The binder covers a helical surface of MntR, a transcriptional regulator from Alphaproteobacteria, where acidic and basic side chains surround a small hydrophobic patch.

Target sequence: MTEHDTPPTEISPTEQAGRFARAREKQSMAILEDYVEMIGDLIAMHGEARVADIAERMGVAHPTATKAVARLKREGLATSRPYRGVFLTDKGEALANWVRVRHRTVVDLLIAVGVPQETAEADAEGIEHHVSRRTLKAFEAYLTDK

Starting binder, a 91-residue minibinder: MSSRAELFRLLYLLFSARPEEMPDRIRDLAAFSERQGFDEEEAERAFRRLVERAGGPYGFRRFVAEAYEIYASNGESPEEFLRRILEAARR

Folding the sequences together gives this model.
């Protein structure tokens, strides 16, 4: 094979399937984070988070929001009480705070590389859920050195 | 509003803040610290020192969010949370 290009290494079907399964799990986590962030927003802005308001702001049907809240409760991120709405647990609050820190850093990185403010906010919503804590620290270091 | 709920709201706003808004968020946090028994001016200076040592607003927010995870895990009071952060300002 001295004069010919080596063909690209082919990943196995099992390895490729594993990559897609990981991607699907990240999407499931991103949805969970969106609900935690929405609940945190409602509590911070309005003092309460009702399932109907969560559904409206998420753009989903009420049963969909109800199922999402049930998932948050199983994960220990939220609680609810009849007639009082949805509350974050201490773990849920920590996650909500972390999601907000990540959002601001991602937006500011996009701005630093020349993306206009409004576009950076919109693009961050699509990107931020896939930014690892290690990557985020690198973004922070870059922003600090500028 | 309870002190725990007030702390969450203040920090949630701090984490959402643009860099130019950070001084106001720090003043709000210093005012909260005063209500928890700390000297307001000393607390404000300590938070500003932490911003500088963390490399600016980005590192400061991450530090505070990580400190909140500990607060949440250990069931700390807002006073205990603030004491831990303010002690970190003293190097």
């Amino acid at each position: 094979m001295t004069e010919h290009d080596t063909p690209p290494t082919e990943i196995s079907p099992t390895e490729q399937a594993g990559r897609f399964a990981r991607a699907r799990e990240k999407q499931s986590m991103a949805i969970l984070e969106d609900y935690v962030e929405m609940i945190g927003d409602l509590i911070a802005m309005h003092g309460e988070a009702r399932v109907a308001d969560i559904a409206e702001r998420m753009g989903v049907a009420h049963p969909t929001a109800t199922k999402a809240v049930a998932r948050l409760k199983r994960e220990g991120l939220a609680t609810s009480r009849p007639y009082r709405g949805v509350f974050l647990t201490d773990k849920g609050e920590a996650l909500a705070n972390w999601v907000r820190v990540r959002h601001r850093t991602v937006v500011d990185l996009l701005i630093a590389v020349g993306v206009p403010q409004e576009t950076a906010e919109a693009d961050a919503e699509g990107i931020e859920h896939h930014v690892s804590r290690r990557t985020l620290k690198a973004f922070e270091a870059y922003l600090t050195d500028k | 509003m309870s002190s725990r709920a007030e702390l969450f709201r203040l920090l949630y706003l701090l984490f959402s803040a643009r860099p130019e808004e950070m001084p106001d968020r720090i003043r709000d946090l210093a005012a909260f610290s005063e209500r928890q028994g700390f000297d307001e001016e000393e607390a404000e200076r300590a938070f500003r020192r932490l911003v500088e040592r963390a490399g600016g607003p980005y590192g400061f927010r991450r530090f505070v969010a990580e400190a909140y995870e500990i607060y949440a895990s250990n069931g700390e009071s807002p006073e205990e949370f603030l004491r831990r952060i303010l002690e970190a300002a003293r190097r």

Every structure and outcome here comes from computational prediction, with nothing measured in an assay. Each variant is built on and compared with the best design so far, called the reference. Replaced residues always belong to the binder, and the partners they touch belong to the target.

## Variant 1: S33A

Q: S33, in binder helix 2, has no lasting contact with the target. Should S33A be avoided?

A: Not necessarily; it is predicted to be neutral. Alanine makes no lasting contact either, which probably explains the indifference. The starting design remains the reference.

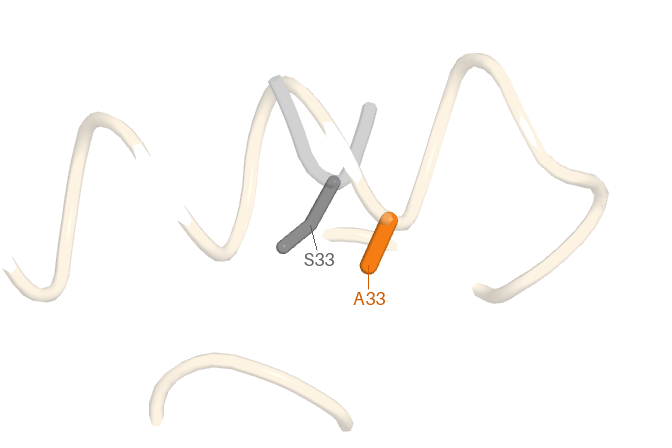
S33A, with no target residue near enough to draw; close-ups show the old side chain in gray, the new in orange and target residues in blue. In every panel, a dashed line is a polar contact in that particular model; the text counts only contacts that most of the models share.

## Variant 2: R18Q/R61E/A65I/Y68T

Q: Loop residue R18 grazes the target's R104. In helix 4, R61 lies against V101 and R104, A65 touches W98, and Y68 hydrogen-bonds to E93 and touches A94. Is R18Q/R61E/A65I/Y68T worse at binding than the reference?

A: Yes, it is predicted to be far worse, with no reliable placement on the target. Threonine may be too short to keep the E93 bond, but no single replacement can be blamed.

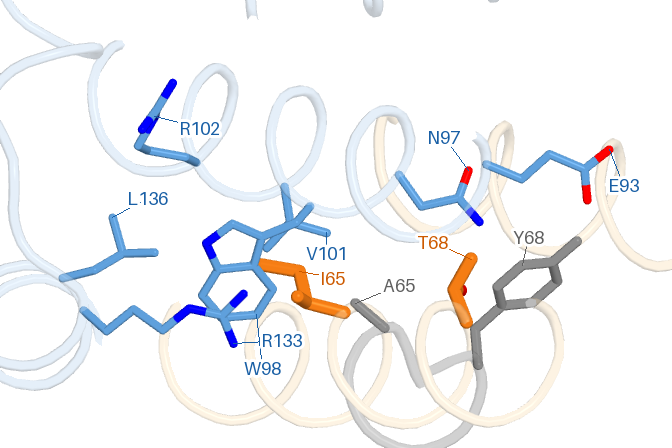
Y68T and A65I, laid onto the earlier design's pose, near target E93, N97, W98 and V101.

## Variant 3: R18L/E66K

Q: R18 only brushes the target's R104, as E66 does W98. Were the binder to carry R18L/E66K, how would it fare?

A: Likely far worse than the reference, and its modelled position is uncertain. Such light contacts do not explain the loss, though lysine could be unwelcome near the target's positive R133.

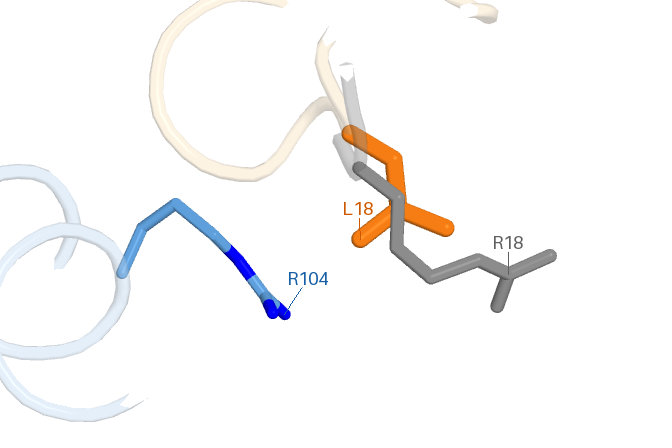
R18L beside target R104.

## Variant 4: Y12H/E66D

Q: Y12, in helix 1, hydrogen-bonds to the target's D41, R100 and E37 backbone, and touches G40, A44 and A96. E66 grazes W98. Should Y12H/E66D be avoided?

A: Not necessarily; predicted binding is about the same. Histidine keeps only the D41 bond and A44 contact, while aspartate forms a salt bridge with R133. Either the effects cancel or tyrosine's extra contacts matter little. Neither replacement is kept.

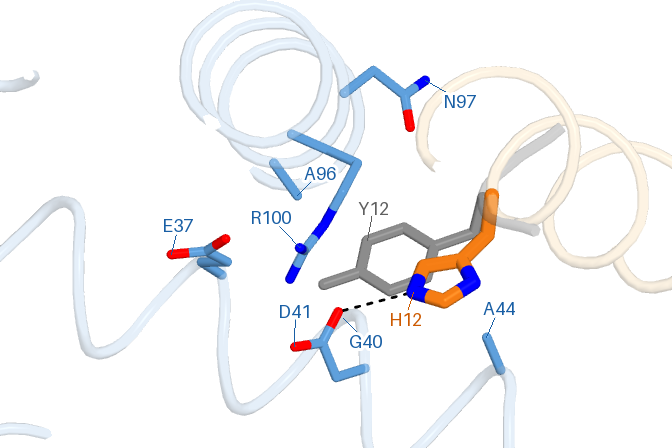
Y12H among target E37, G40, D41, A44 and R100.

## Variant 5: A65V

Q: A65 rests on the target's W98. Is the A65V variant worse at binding than the reference?

A: No, it is predicted to be better. Valine touches N97 and V101 as well as W98, so its two extra methyl groups probably fill space over the hydrophobic patch. A65V enters the reference.

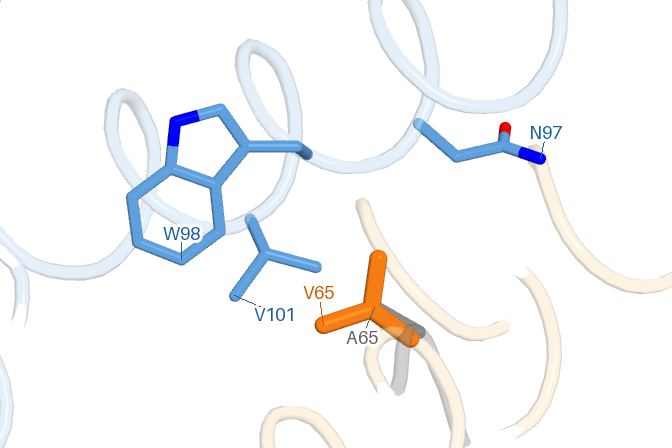
A65V with target N97, W98 and V101.

## Variant 6: F15A/R25H

Q: F15, in helix 1, covers the target's N97, R100 and V101, while R25 has no stable partner. How would a binder carrying F15A/R25H fare?

A: Likely worse than the reference. Alanine reaches only N97, and histidine finds no partner. Binder Y12 gains contacts, but Y68 loses N97. Removing the ring that covered V101 is the more plausible cause.

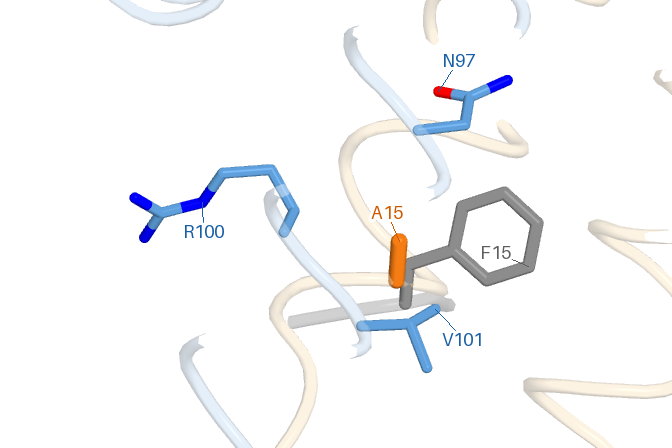
F15A facing target N97, R100 and V101.

## Variant 7: F8A/R25H

Q: F8, in helix 1, touches the target's G40, E93 and N97, and R25 is off the interface. Should F8A/R25H be avoided?

A: Not necessarily; the prediction is neutral. Alanine merely grazes E93 and histidine stays unengaged, so the F8 ring seems dispensable. R25H's harmlessness here also points to F15A in variant 6. The reference is unchanged.

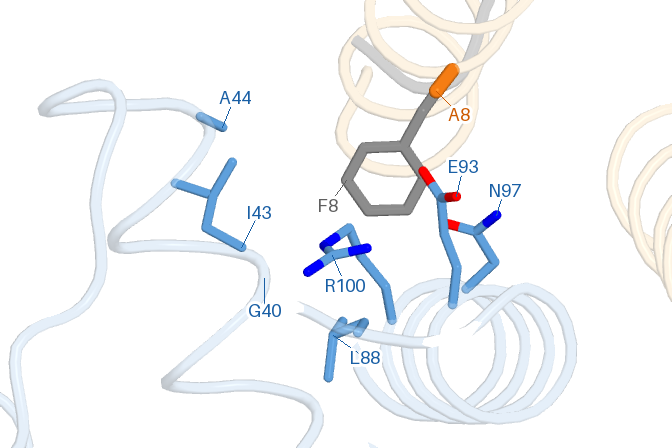
F8A near target G40, E93 and N97.

## Variant 8: R62E

Q: R62, in helix 4, forms a salt bridge with the target's E140 and lies against the like-charged K137. Is R62E worse at binding than the reference?

A: Yes, it is predicted to be worse. Glutamate bridges to K137 but now sits against the negative E140. Arginine's pairing with E140 appears to be the more valuable arrangement, so R62 stays.

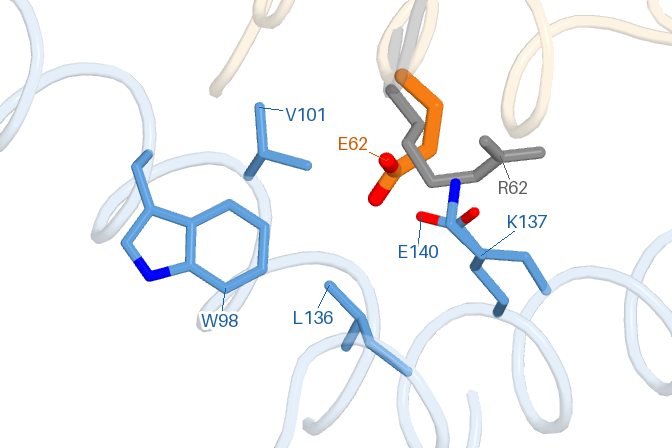
R62E near target W98, K137 and E140.

## Variant 9: F15A/S73L

Q: F15 lies over the target's N97, R100 and V101; S73, in helix 4, has no steady partner. Were the binder to carry F15A/S73L, how would it fare?

A: Likely far worse than the reference. Alanine still touches all three residues, and leucine makes no lasting contact. The contacts hardly explain the drop, though a methyl group presumably buries less surface than a ring.

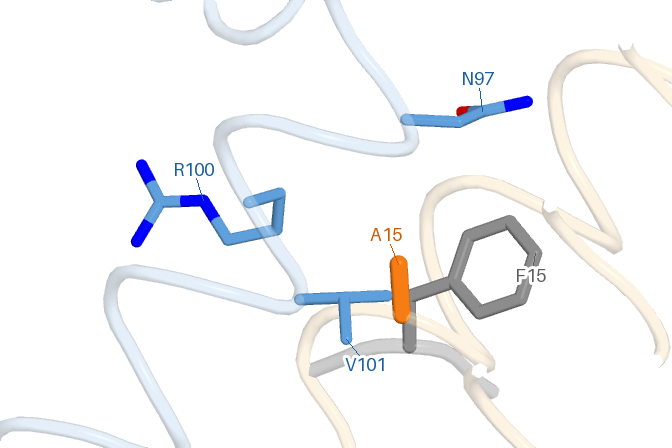
F15A beside target N97, R100 and V101.

## Variant 10: F15A

Q: Should F15A alone, which removes the ring from the target's N97, R100 and V101, be avoided?

A: In this reference, yes: predicted binding drops sharply, and no dependable complex emerges. The isolated replacement suggests that this design relies on the ring to seat helix 1.

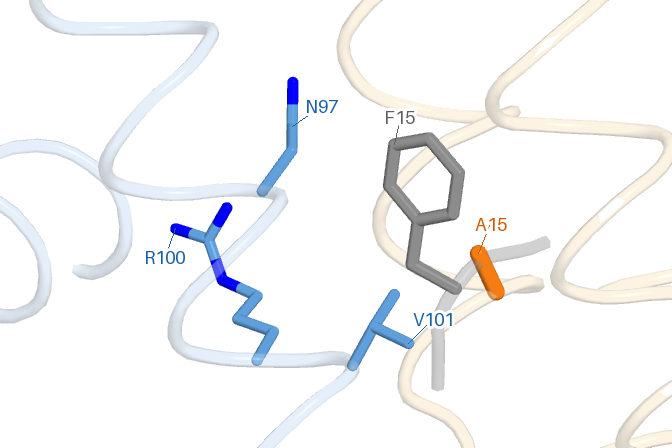
F15A with target N97, R100 and V101.

## Variant 11: F8A/F15A/E34R/A72L

Q: F8 touches the target's G40, E93 and N97, and F15 touches N97, R100 and V101. E34 has no lasting contact, and A72, in helix 4, meets D90. Is F8A/F15A/E34R/A72L worse at binding than the reference?

A: No, it is predicted to be better, and all four replacements are carried forward. Leucine spans D90, E93 and A94, both alanines keep little contact, and R34 makes none. Binder R61 gains a hydrogen bond to T105 and is no longer close to R104.

Leucine's wider reach may help, or losing both rings may let the helices settle differently; neither idea is tested alone. The cost of F15A evidently depends on the surrounding sequence.

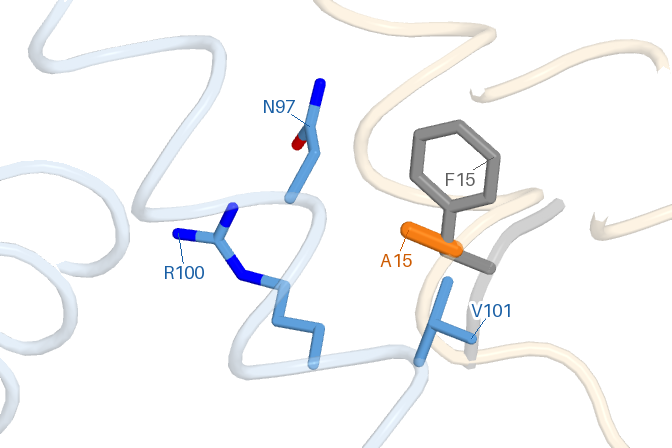
F15A next to target N97, R100 and V101.

## Variant 12: R61A/S73L

Q: R61 touches the target's V101 and hydrogen-bonds to T105, while S73 has no steady contact. How would a binder carrying R61A/S73L fare?

A: Likely better than the reference, which takes on both replacements. Alanine just grazes V101, and leucine lies against K91. Elsewhere, binder G55 gains a backbone hydrogen bond to T144, Y58 reaches T105 and R62 reaches W98, although E69 loses its bridge to R133. Removing a bulky side chain may let helix 4 sit closer, but leucine could equally be responsible.

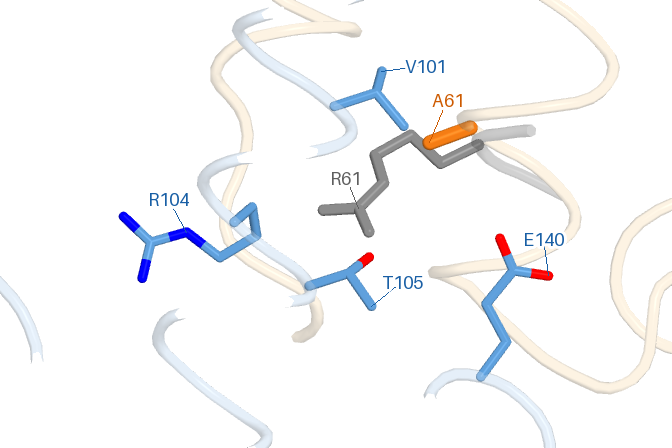
R61A near target V101, R104 and T105.

## Variant 13: R62K

Q: R62 lies along the target's W98 and K137 and bridges to E140. Should R62K be avoided?

A: Yes, predicted binding falls steeply, and the binder has no convincing placement. Lysine keeps the charge, so arginine's reach and flat, hydrogen-bonding guanidinium group probably matter too. R62 stays.

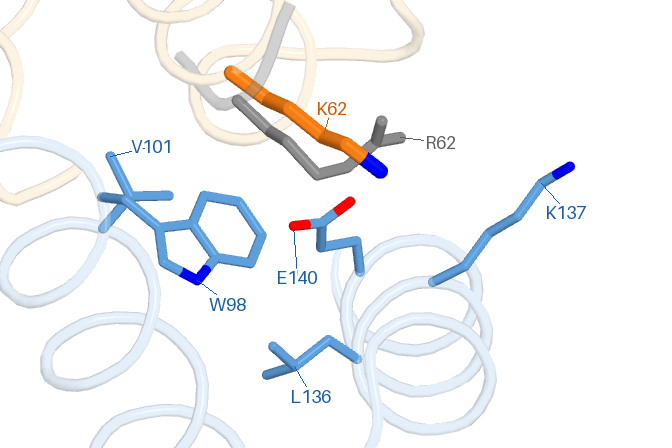
R62K among target W98, K137 and E140.

## Variant 14: L50F/P57S/A61R/L72V

Q: L50 and P57 have no stable target contacts, A61 brushes the target's V101, and L72 covers D90, E93 and A94. Is L50F/P57S/A61R/L72V worse at binding than the reference?

A: Yes, it is predicted to be far worse. Arginine touches V101 and R104 and bridges to D108, but valine loses leucine's contacts and binder Y68 lets go of E93. That end of helix 4 may be loosening, though F50 and S57, still without partners, could also disturb the fold.

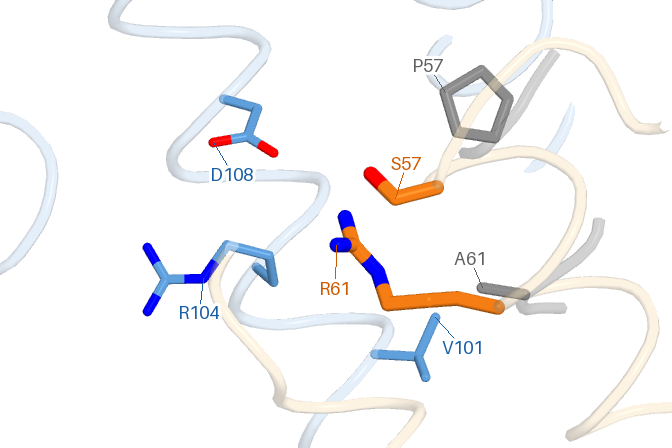
A61R and P57S with target V101, R104 and D108.

## Variant 15: Y12N/A15E/R18F/A61L

Q: Y12 hydrogen-bonds to the target's D41 and touches A44 and R100. A15 meets N97 and R100, R18 lies against R104, and A61 grazes V101. Were the binder to carry Y12N/A15E/R18F/A61L, how would it fare?

A: Likely far worse than the reference, with no trustworthy pose. Losing the tyrosine ring or crowding positions 15 and 61 could contribute, but the effects cannot be separated.

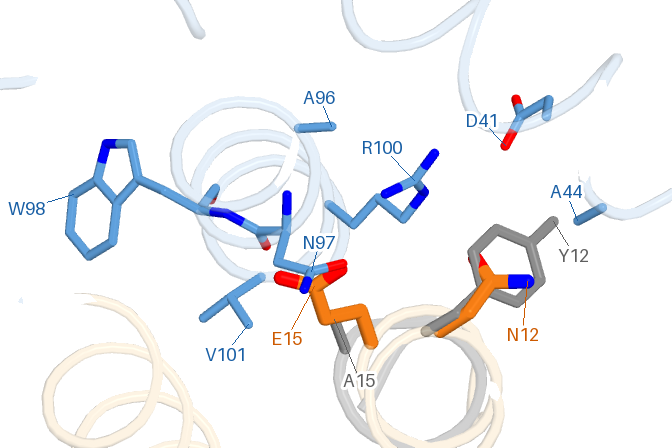
Y12N and A15E, laid onto the earlier design's pose, near target D41, A44, N97 and R100.

## Variant 16: L11E/R62Y/E69K/L73G

Q: L11 brushes the target's N97, R62 bridges to E140 beside W98 and K137, E69 touches A94, and L73 touches K91. Should L11E/R62Y/E69K/L73G be avoided?

A: Yes, predicted binding drops greatly, and the binder's position is unresolved. Losing R62 fits variants 8 and 13, although glycine may also weaken helix 4.

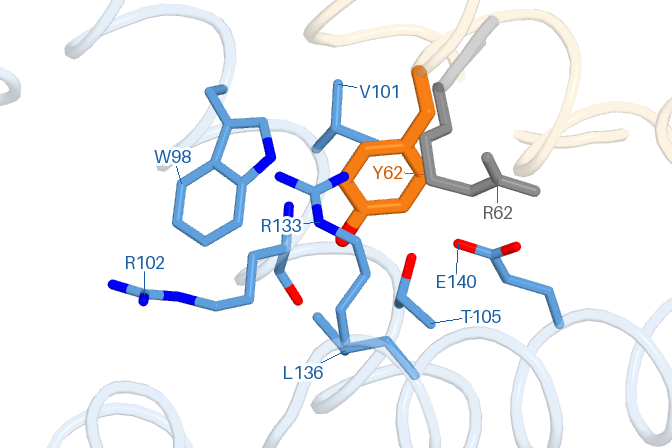
R62Y near target W98, R133 and E140.

## Variant 17: G56D

Q: G56, in the loop before helix 4, lightly touches the target's T144. Is G56D worse at binding than the reference?

A: Yes, it is predicted to be far worse, even though aspartate rests against T144 and hydrogen-bonds to it. These contacts do not explain the loss. The loop may need glycine's backbone freedom, or the target's nearby E140 may repel the new charge.

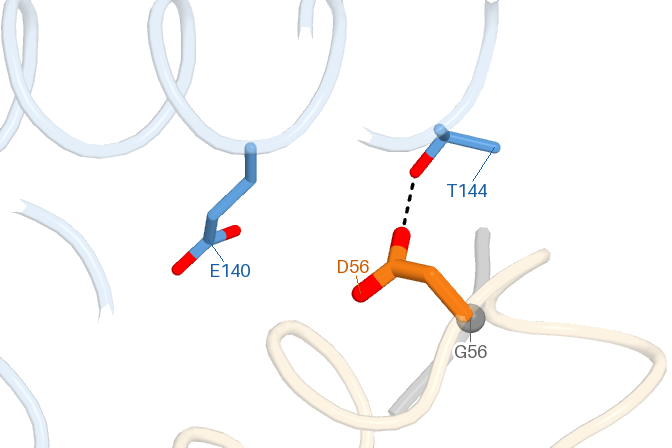
G56D beside target E140 and T144.

## Variant 18: A15N/E66Q

Q: A15 touches the target's N97 and R100, and E66 now forms a salt bridge with R133. How would a binder carrying A15N/E66Q fare?

A: Likely far worse than the reference, and the modelled complex is unreliable. Glutamine lacks the charge for that bridge, and asparagine is poorly suited to helices. Either could be responsible.

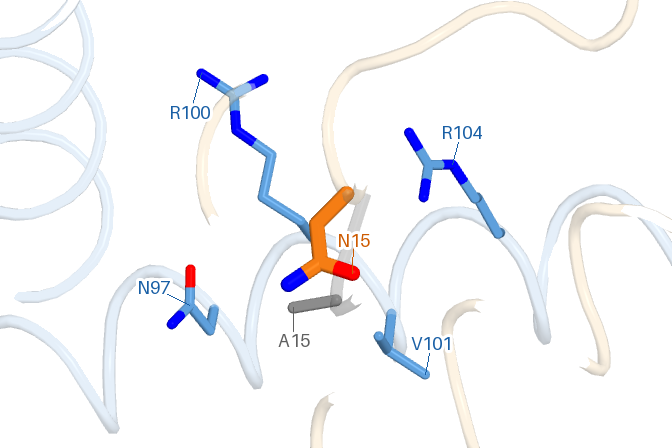
A15N near target N97, R100, V101 and R104.

## Variant 19: S16D/Y58F

Q: S16 grazes the target's R100. Y58, in helix 4, hydrogen-bonds to D108 and touches T105, E140 and L143. Should S16D/Y58F be avoided?

A: Yes, predicted binding is much weaker. Aspartate gains a salt bridge with R104, and phenylalanine stays against T105, D108 and L143 and reaches R104, but the D108 hydrogen bond and E140 contact are gone. The missing hydroxyl is a plausible cause, though it is not isolated.

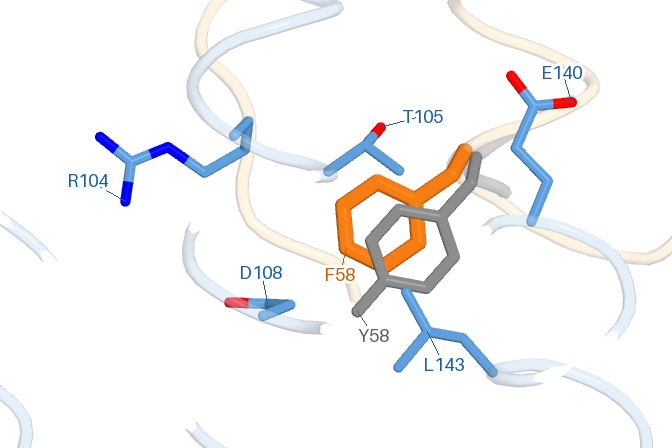
Y58F among target R104, T105, D108, E140 and L143.

## What the target wants

The best design overall is variant 12, which carries F8A/F15A/E34R/R61A/A65V/A72L/S73L. It is predicted to bind far better than the start, with a confidently modelled interface.

Final binder: MSSRAELARLLYLLASARPEEMPDRIRDLAAFSRRQGFDEEEAERAFRRLVERAGGPYGFARFVVEAYEIYLLNGESPEEFLRRILEAARR

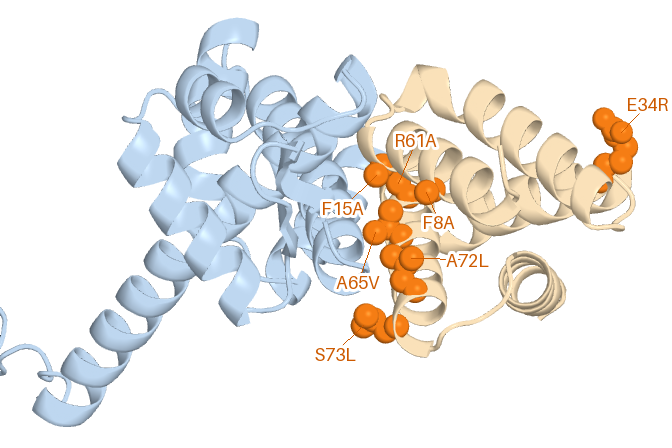
The final complex, with the target in pale blue, the binder in pale orange and side chains that differ from the start as orange spheres.

The predictions favor an interface carried mainly by binder helix 4. Single replacements support valine at 65 over the target's N97 and V101, arginine at 62 between W98 and E140, and glycine at 56 in the preceding loop. Combined replacements give weaker support to tyrosines at 58 and 68 bonding to D108 and E93, an acid at 66 facing R133, alanine at 61, and leucines at 72 and 73 covering the target from D90 to A94.

On binder helix 1, position 12 supplies a hydrogen bond to the target's D41, through either tyrosine or histidine. The ring at 8 appears expendable, while the ring at 15 is given up without predicted loss only alongside F8A/E34R/A72L.

The predictions disfavor lysine or glutamate at 62, aspartate at 56, and the combinations tried with polar residues at 15 or without R18. They also caution against counting on a new salt bridge or hydrogen bond, since several variants gain one and are still expected to bind less well.